# Fitting a minibinder to an Aspergillus thioesterase domain

How does a small protein grip a surface made largely of loops? This site on an Aspergillus thioesterase domain-containing protein mixes aromatic rings and prolines with glycines and charged side chains. A binder has to cover the oily parts while finding partners for the polar groups it takes away from water.

Target sequence: MSRQEHLIDFDPYPWCRQVISSPAWRPLTTRSTSTNRLFTETLWTDVTIRAHASFYKPPTAAPPTKTGGEVRLLVSLGAGLDGHPGYCHGGMLALIFDDTIHELVEMELKEAAVTATLNVSYRRPVATPAVVLCRVWSDKEPVGRKWVVRATIEDGFGGVFAECESLVVKRRKEGL

Starting minibinder, 63 residues: MKLIVEIFKTKKGKYVTRAYEEDAPKKGSSAALFFKNKKELKEYLKRLKKFYPDYEIIERIKK

Predicted structure:
């Protein structure tokens, strides 16, 4: 049984509704129980990750107006994710970053890749419960097998809880 | 459309906000945002008004 009943957690927020209703933002189904059990099963409960929905906006036209692609994750966080009482564990924010970065990687690289570094800067505590926005993008093209990806976790109104810069590396193909 | 920004001042001189639409179908898990000082809060409010020009921003000071 899915956790569909908590999707209403997003309804109060114009920045959630804007992404959900916009044709510019394509809903993603990249998370599945068979490929991402931690995010879609273990941590998806009434009191942990209550709801999540990811969207992708593809890169736009060539220069001078070119923009890179972006992933937006809407996520509802319950007190079951607390580290210090009342506040989402900082390691949980890192998990959200790493998982969401790999959604952008899947959409844009279309190759197997792994996280080489995940550099998180914690700016403000996330008091639970909270609905937050994770944004993932890159300002740079891949160089060889390496790609620098950036992310934020925000209140949806421009307030920043945390920032991340990650180095992702494409895996070499093997004879599988 | 009206966007409510509740502002709480802590004992240590910090500020906490919660922002939500007045007529939202469900008020719920609004993220609380903590500011070190009044300058940071003012910068956030200025940016909020700039990016949401179609909203009437209603600031509500709470104790």
């Amino acid at each position: 049984m899915s956790r569909q009943e908590h999707l209403i957690d997003f309804d109060p927020y114009p920045w959630c509704r804007q992404v959900i209703s916009s044709p510019a933002w394509r809903p993603l189904t990249t998370r599945s129980t068979s490929t991402n059990r931690l995010f879609t099963e273990t941590l998806w409960t009434d009191v942990t990750i209550r709801a999540h929905a990811s969207f992708y906006k593809p890169p736009t036209a060539a220069p001078p107006t070119k923009t890179g692609g972006e992933v937006r994750l809407l996520v509802s966080l319950g007190a079951g994710l607390d580290g210090h009482p009342g506040y989402c564990h900082g390691g949980m924010l890192a998990l959200i970053f790493d998982d969401t970065i790999h959604e952008l990687v899947e959409m844009e690289l279309k190759e197997a890749a792994v996280t080489a570094t995940l550099n998180v800067s914690y700016r403000r505590p996330v008091a639970t419960p909270a609905v937050v926005l994770c944004r993932v993008w890159s300002d740079k093209e891949p160089v060889g097998r390496k790609w620098v990806v950036r992310a934020t976790i925000e209140d949806g109104f421009g307030g920043v809880f945390a920032e991340c810069e990650s180095l992702v590396v494409k895996r070499r193909k093997e004879g599988l | 459309m009206k966007l409510i920004v509740e502002i709480f001042k802590t004992k240590k001189g910090k500020y906490v906000t919660r922002a939500y639409e007045e007529d939202a179908p469900k008020k719920g898990s609004s993220a609380a945002l903590f500011f070190k000082n009044k300058k940071e809060l003012k910068e956030y409010l200025k940016r909020l008004k700039k990016f949401y020009p179609d909203y009437e921003i209603i600031e509500r000071i709470k104790k």

Every structure and outcome here is computed rather than measured, so treat each as a plausible guess. Each trial makes its swaps in the parent, the best design so far, and is judged against it.

## Trial 1: A19L and L33N

What happens when binder strand 2 gains a leucine and strand 3 loses one?

Prediction: A large loss of affinity, with no reliable binding pose. In the parent, A19 touches target F157, while L33 lies against target R124, G159 and F161. Polar asparagine may cover that patch poorly, though either swap could be responsible.

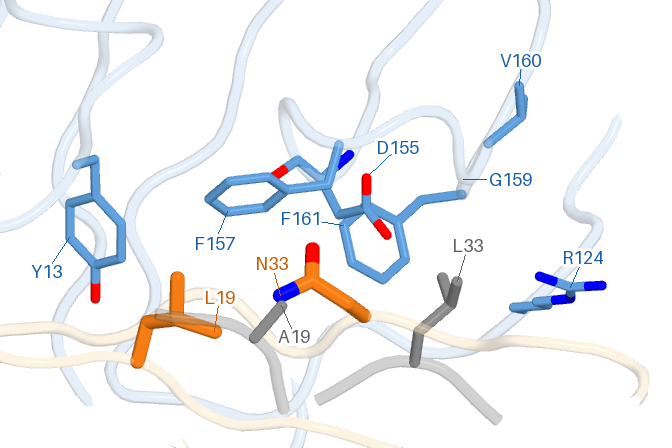
L33N and A19L near target R124, F157 and F161, with old side chains gray, new ones orange and target residues blue. In every panel, a dashed line is a polar contact in that particular model; the text counts only contacts that most of the models share.

## Trial 2: K26N and Y44K

How do asparagine in the binder's loop and lysine in its helix fare?

Prediction: They underperform badly in silico, leaving the pose uncertain. Binder K26 has no stable contact to lose, but Y44 hydrogen-bonds to target D155 and rests on F157 and G159. Lysine could pair with aspartate, yet probably cannot replace the ring's packing.

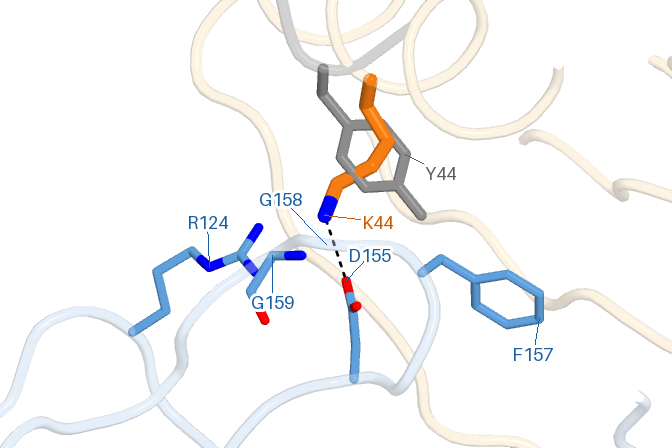
Y44K beside target D155, F157 and G159.

## Trial 3: S29G and K36D

What do glycine and aspartate do in the binder's loops?

Prediction: They are expected to enhance affinity greatly, and this design becomes the parent. G29 gives up serine's contact with target P129 but keeps the backbone hydrogen bonds to target Y13 and V131. Position 36 makes no lasting contact before or after.

Binder G28 and S30 gain hydrogen bonds to target D9 and Y13 respectively, and binder E21 meets target P12, although E40 loses its salt bridge to target R124. Glycine's flexibility may let the loop settle better, but the charge reversal at 36 could also contribute.

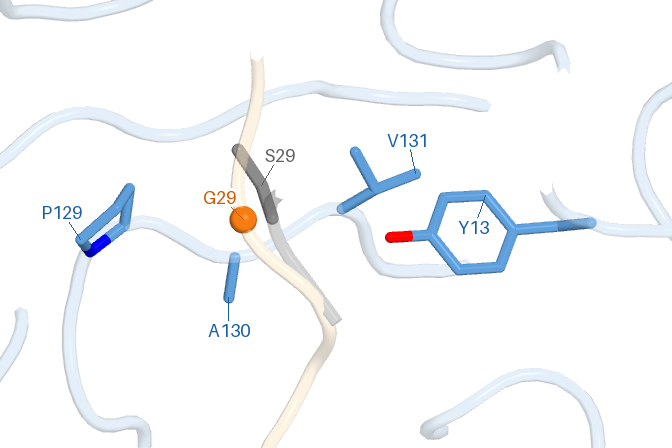
S29G with target Y13, P129 and V131.

## Trial 4: A19L and A24E

Can two binder alanines grow into leucine and glutamate?

Prediction: The variant is far inferior by the score and cannot be placed confidently. Parent A24 sits against target D11 and P12, so glutamate may be repelled by D11. Leucine may also fit awkwardly where A19 meets target F157.

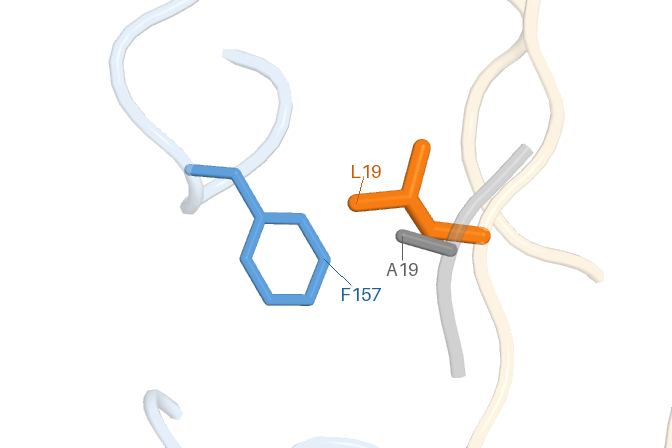
A19L next to target F157.

## Trial 5: P25A and L33E

What follows from removing a loop proline and putting an acid on strand 3?

Prediction: A steep loss, without a dependable pose. Binder P25 ordinarily touches target I8 and may stiffen the loop. Glutamate at 33 might attract target R124, but burying a charge where leucine covers target G159 and F161 is probably costly.

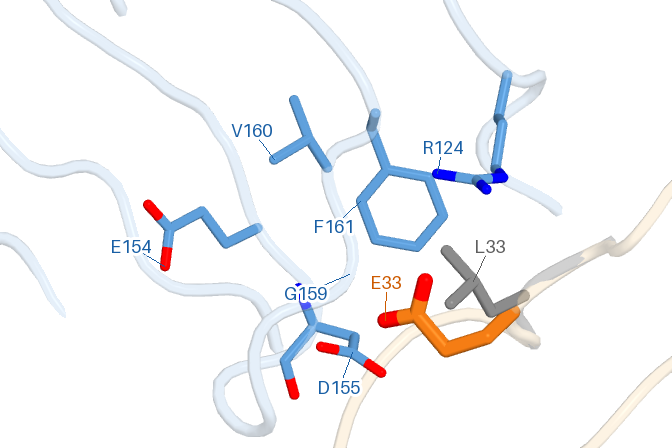
L33E overlaid on the parent's pose, near target R124, G159 and F161.

## Trial 6: A31R and L48F

How does the interface respond to arginine at 31 and phenylalanine at 48?

Prediction: The pair is expected to reduce affinity sharply, and no convincing complex emerges. Binder A31 nestles against target D155 and F161, and L48 against target F157. A salt bridge and ring stacking are chemically possible, but either larger side chain may lack room.

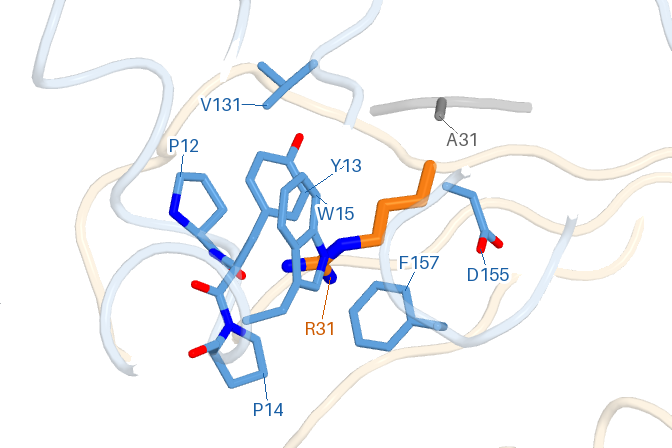
A31R laid onto the parent's pose, among target Y13, W15, D155 and F157.

## Trial 7: A19I and S30A

What about isoleucine on strand 2 and alanine in the loop?

Prediction: A large gain, so both swaps carry forward. I19 keeps the contact with target F157. A30 loses serine's side-chain hydrogen bond to target Y13 but retains the backbone bond and packing. Elsewhere, binder E40 regains its salt bridge to target R124, G28 loses its bond to target D9, and K26 approaches the similarly charged target R50.

Isoleucine branches closer to the backbone than leucine and favors strands, which may suit position 19. Neither swap is tested alone, however.

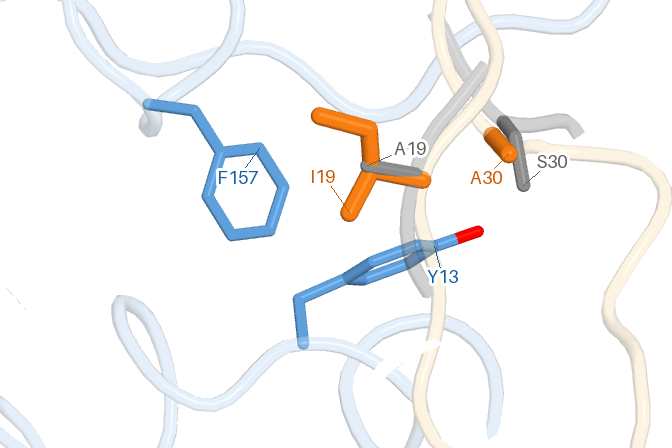
S30A and A19I with target Y13 and F157.

## Trial 8: P25V and K26R

Do valine and arginine at neighboring loop positions make a difference?

Prediction: Essentially no change, and the parent stays. V25 touches target I8 as proline does. R26 leaves target I8 and R50 and only grazes P12, so lost packing may offset relief from charge repulsion.

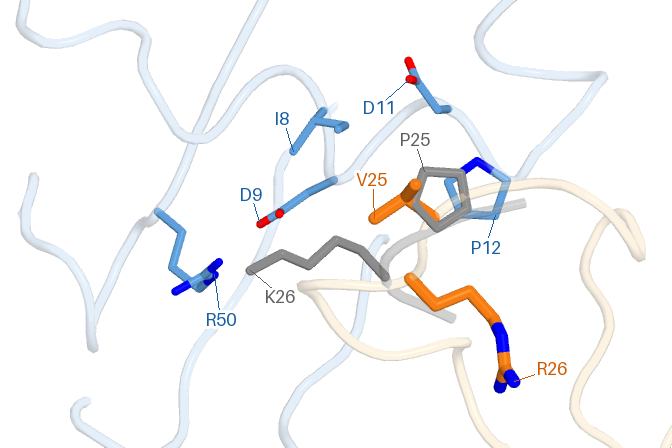
K26R and P25V near target I8, P12 and R50.

## Trial 9: E21D and A32V

What comes of a shorter acid at 21 and more bulk at 32?

Prediction: The design underperforms severely in silico, with its pose unresolved. Binder E21 forms a salt bridge with target R17, lies along P12 and P14, and bonds to P12's backbone. Aspartate may be too short to do all this. A32 only brushes target P125, A127 and F161, though valine could crowd them.

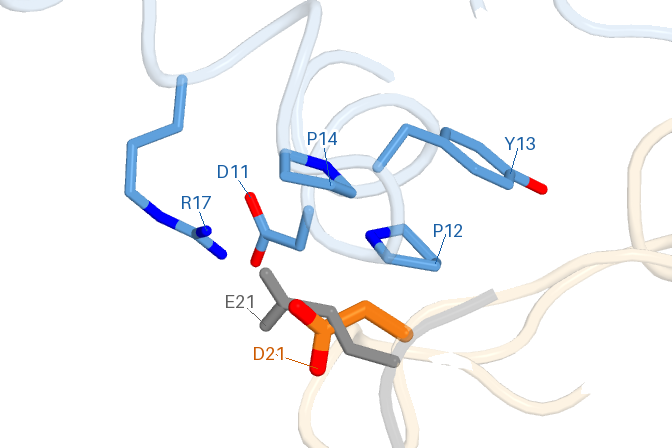
E21D superimposed on the parent's pose, beside target P12, P14 and R17.

## Trial 10: G28A and E40D

What if the loop gains a methyl group and a helix acid is shortened?

Prediction: The two designs are about level by the score, so the parent remains. Binder position 28 skims target P129 either way. D40 loses the salt bridge to target R124, suggesting that this pairing contributes little.

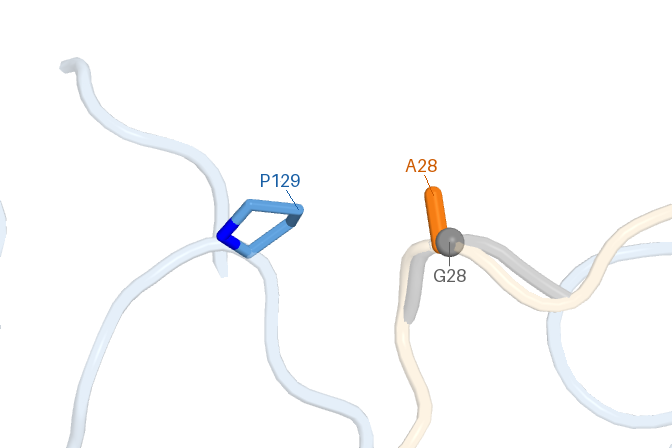
G28A beside target P129.

## Trial 11: E21F and L33Q

Can the binder's strands take a ring at 21 and an amide at 33?

Prediction: A major loss, with no trustworthy pose. Phenylalanine cannot reproduce E21's salt bridge to target R17, and glutamine brings polarity where L33 covers target F161. Either could account for the result.

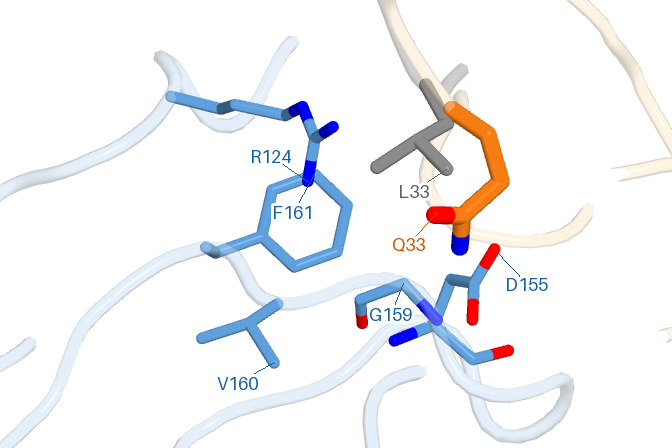
L33Q placed on the parent's pose, near target R124, G159 and F161.

## Trial 12: I19A and L48I

What happens when 19 returns to alanine and 48 becomes isoleucine?

Prediction: The variant is inferior by the score. Both residues still touch target F157, while target D155 trades packing with binder A31 for packing with Y44. A smaller side chain at 19 or different branching at 48 may enclose F157 less snugly.

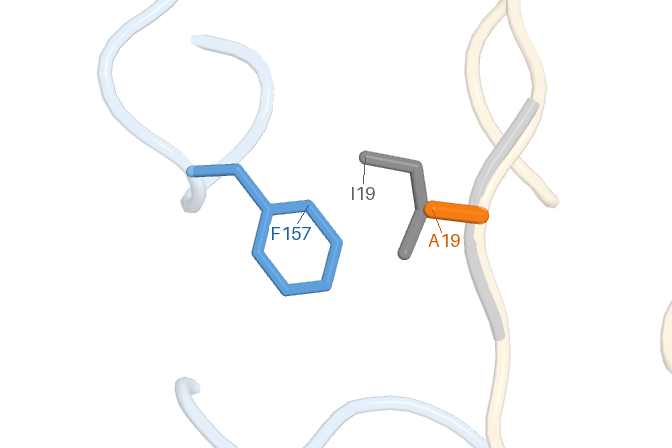
I19A against target F157.

## Trial 13: F35M and Y55L

Can nonaromatic side chains stand in for two binder rings?

Prediction: These swaps are expected to reduce affinity greatly, and the binder's placement is unclear. F35 makes only glancing contact with target R124, whereas Y55 rests on target P14. Aromatic rings pair well with proline, so leucine may be a poor substitute, although F35M could also matter.

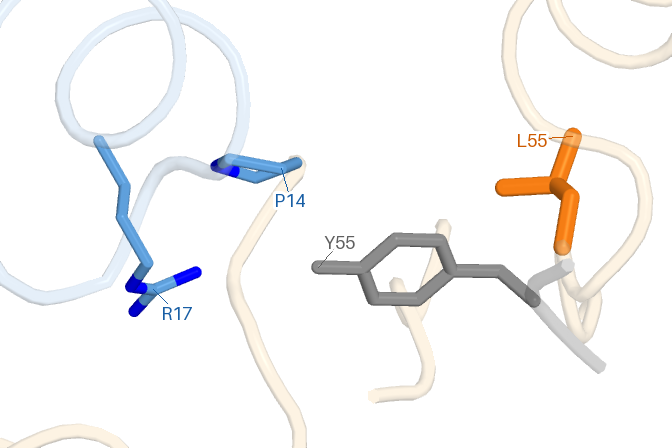
Y55L overlaid on the parent's pose, with target P14 and R17.

## Trial 14: Y20A and P25Q

How do alanine on strand 2 and glutamine in the loop compare with the parent?

Prediction: They underperform by a wide margin in silico. Binder Y20 leans on target Y13, but A20 scarcely reaches Y13 or P12. Q25 abandons proline's contact with target I8 and just brushes P12. Thinner nonpolar packing probably outweighs a new hydrogen bond from binder Y52 to target G156's backbone.

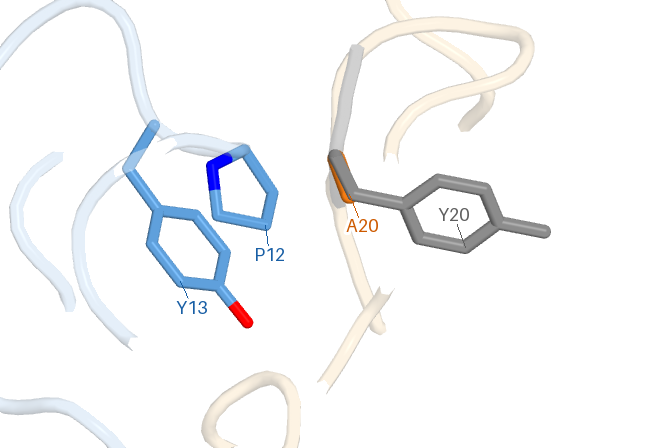
Y20A near target P12 and Y13.

## Trial 15: K26L and E40Y

What if two charged binder residues become more hydrophobic?

Prediction: A large loss, with no well-defined pose. Parent K26 touches target I8 near R50, and E40 pairs with target R124. Those contacts disappear harmlessly in trials 8 and 10, so they do not explain this result.

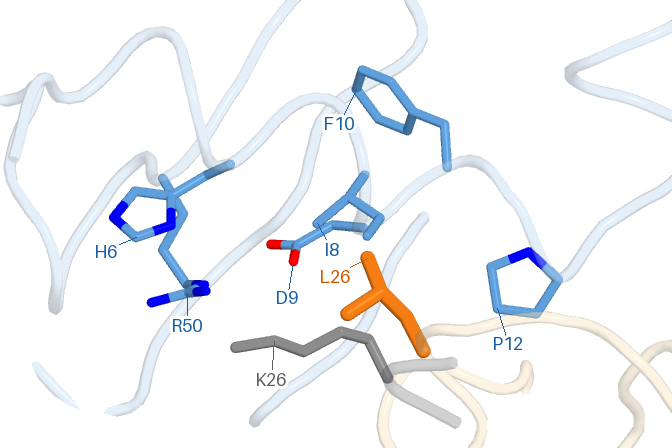
K26L laid onto the parent's pose, near target I8, P12 and R50.

## Trial 16: L33E and F35E

How does strand 3 fare with two glutamates?

Prediction: The design is far inferior by the score and lacks a credible pose. Binder L33 covers target R124, G159 and F161, while F35 grazes R124. Any attraction to that arginine apparently cannot repay the lost hydrophobic surface, and the acids may also unsettle the strand.

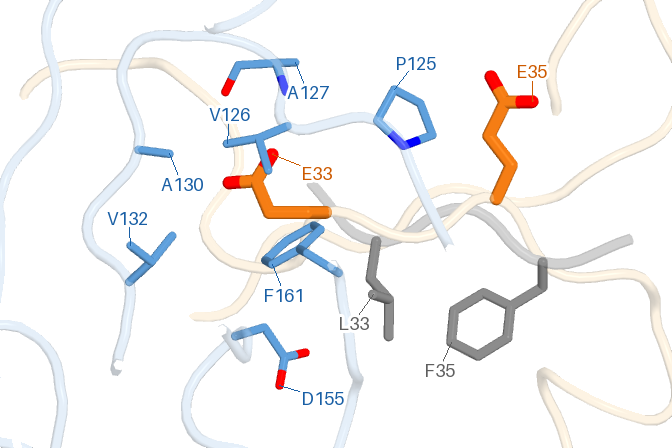
L33E and F35E superimposed on the parent's pose, with target P125, D155 and F161.

## The design with A19I, S29G, S30A and K36D

The best design overall comes from trial 7. It far outperforms the start in silico, and its interface is predicted with confidence.

Final sequence: MKLIVEIFKTKKGKYVTRIYEEDAPKKGGAAALFFDNKKELKEYLKRLKKFYPDYEIIERIKK

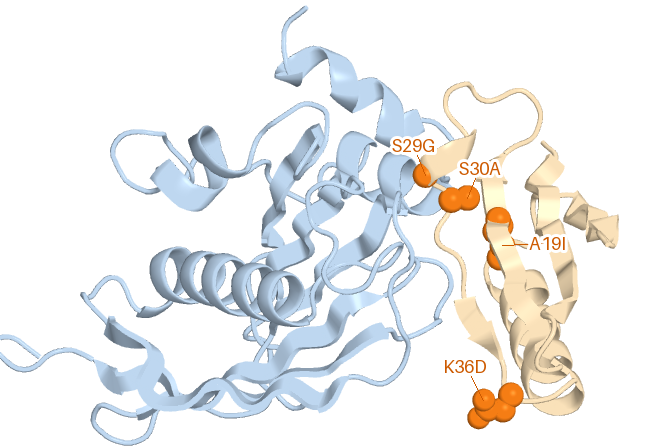
The final complex, with the target pale blue, the binder pale orange and side chains changed from the start as orange spheres.

## What this target wants from a binder

The predictions favor close nonpolar packing around target F157, supplied by binder L3, I19, Y44, L48 and Y52, with Y44 also hydrogen-bonding to target D155. Beside target F161, they favor a small A31 and a hydrophobic L33.

Along target P12 to R17, the preferred design has aromatic Y20 and Y55, plus E21 with the reach for a salt bridge. Small G29 and A30 bond through their backbones to target Y13, and G29 also to V131.

Because the swaps come in pairs, individual preferences remain inferences. Still, the predictions argue against polar residues at binder position 33, bulk at 31, leucine at 19, replacing E21, or removing the rings at 20, 44 and 55. Positions 25, 26, 28 and 40 accept some modest swaps, but trading a fitted nonpolar contact for a possible charge pair is consistently disfavored.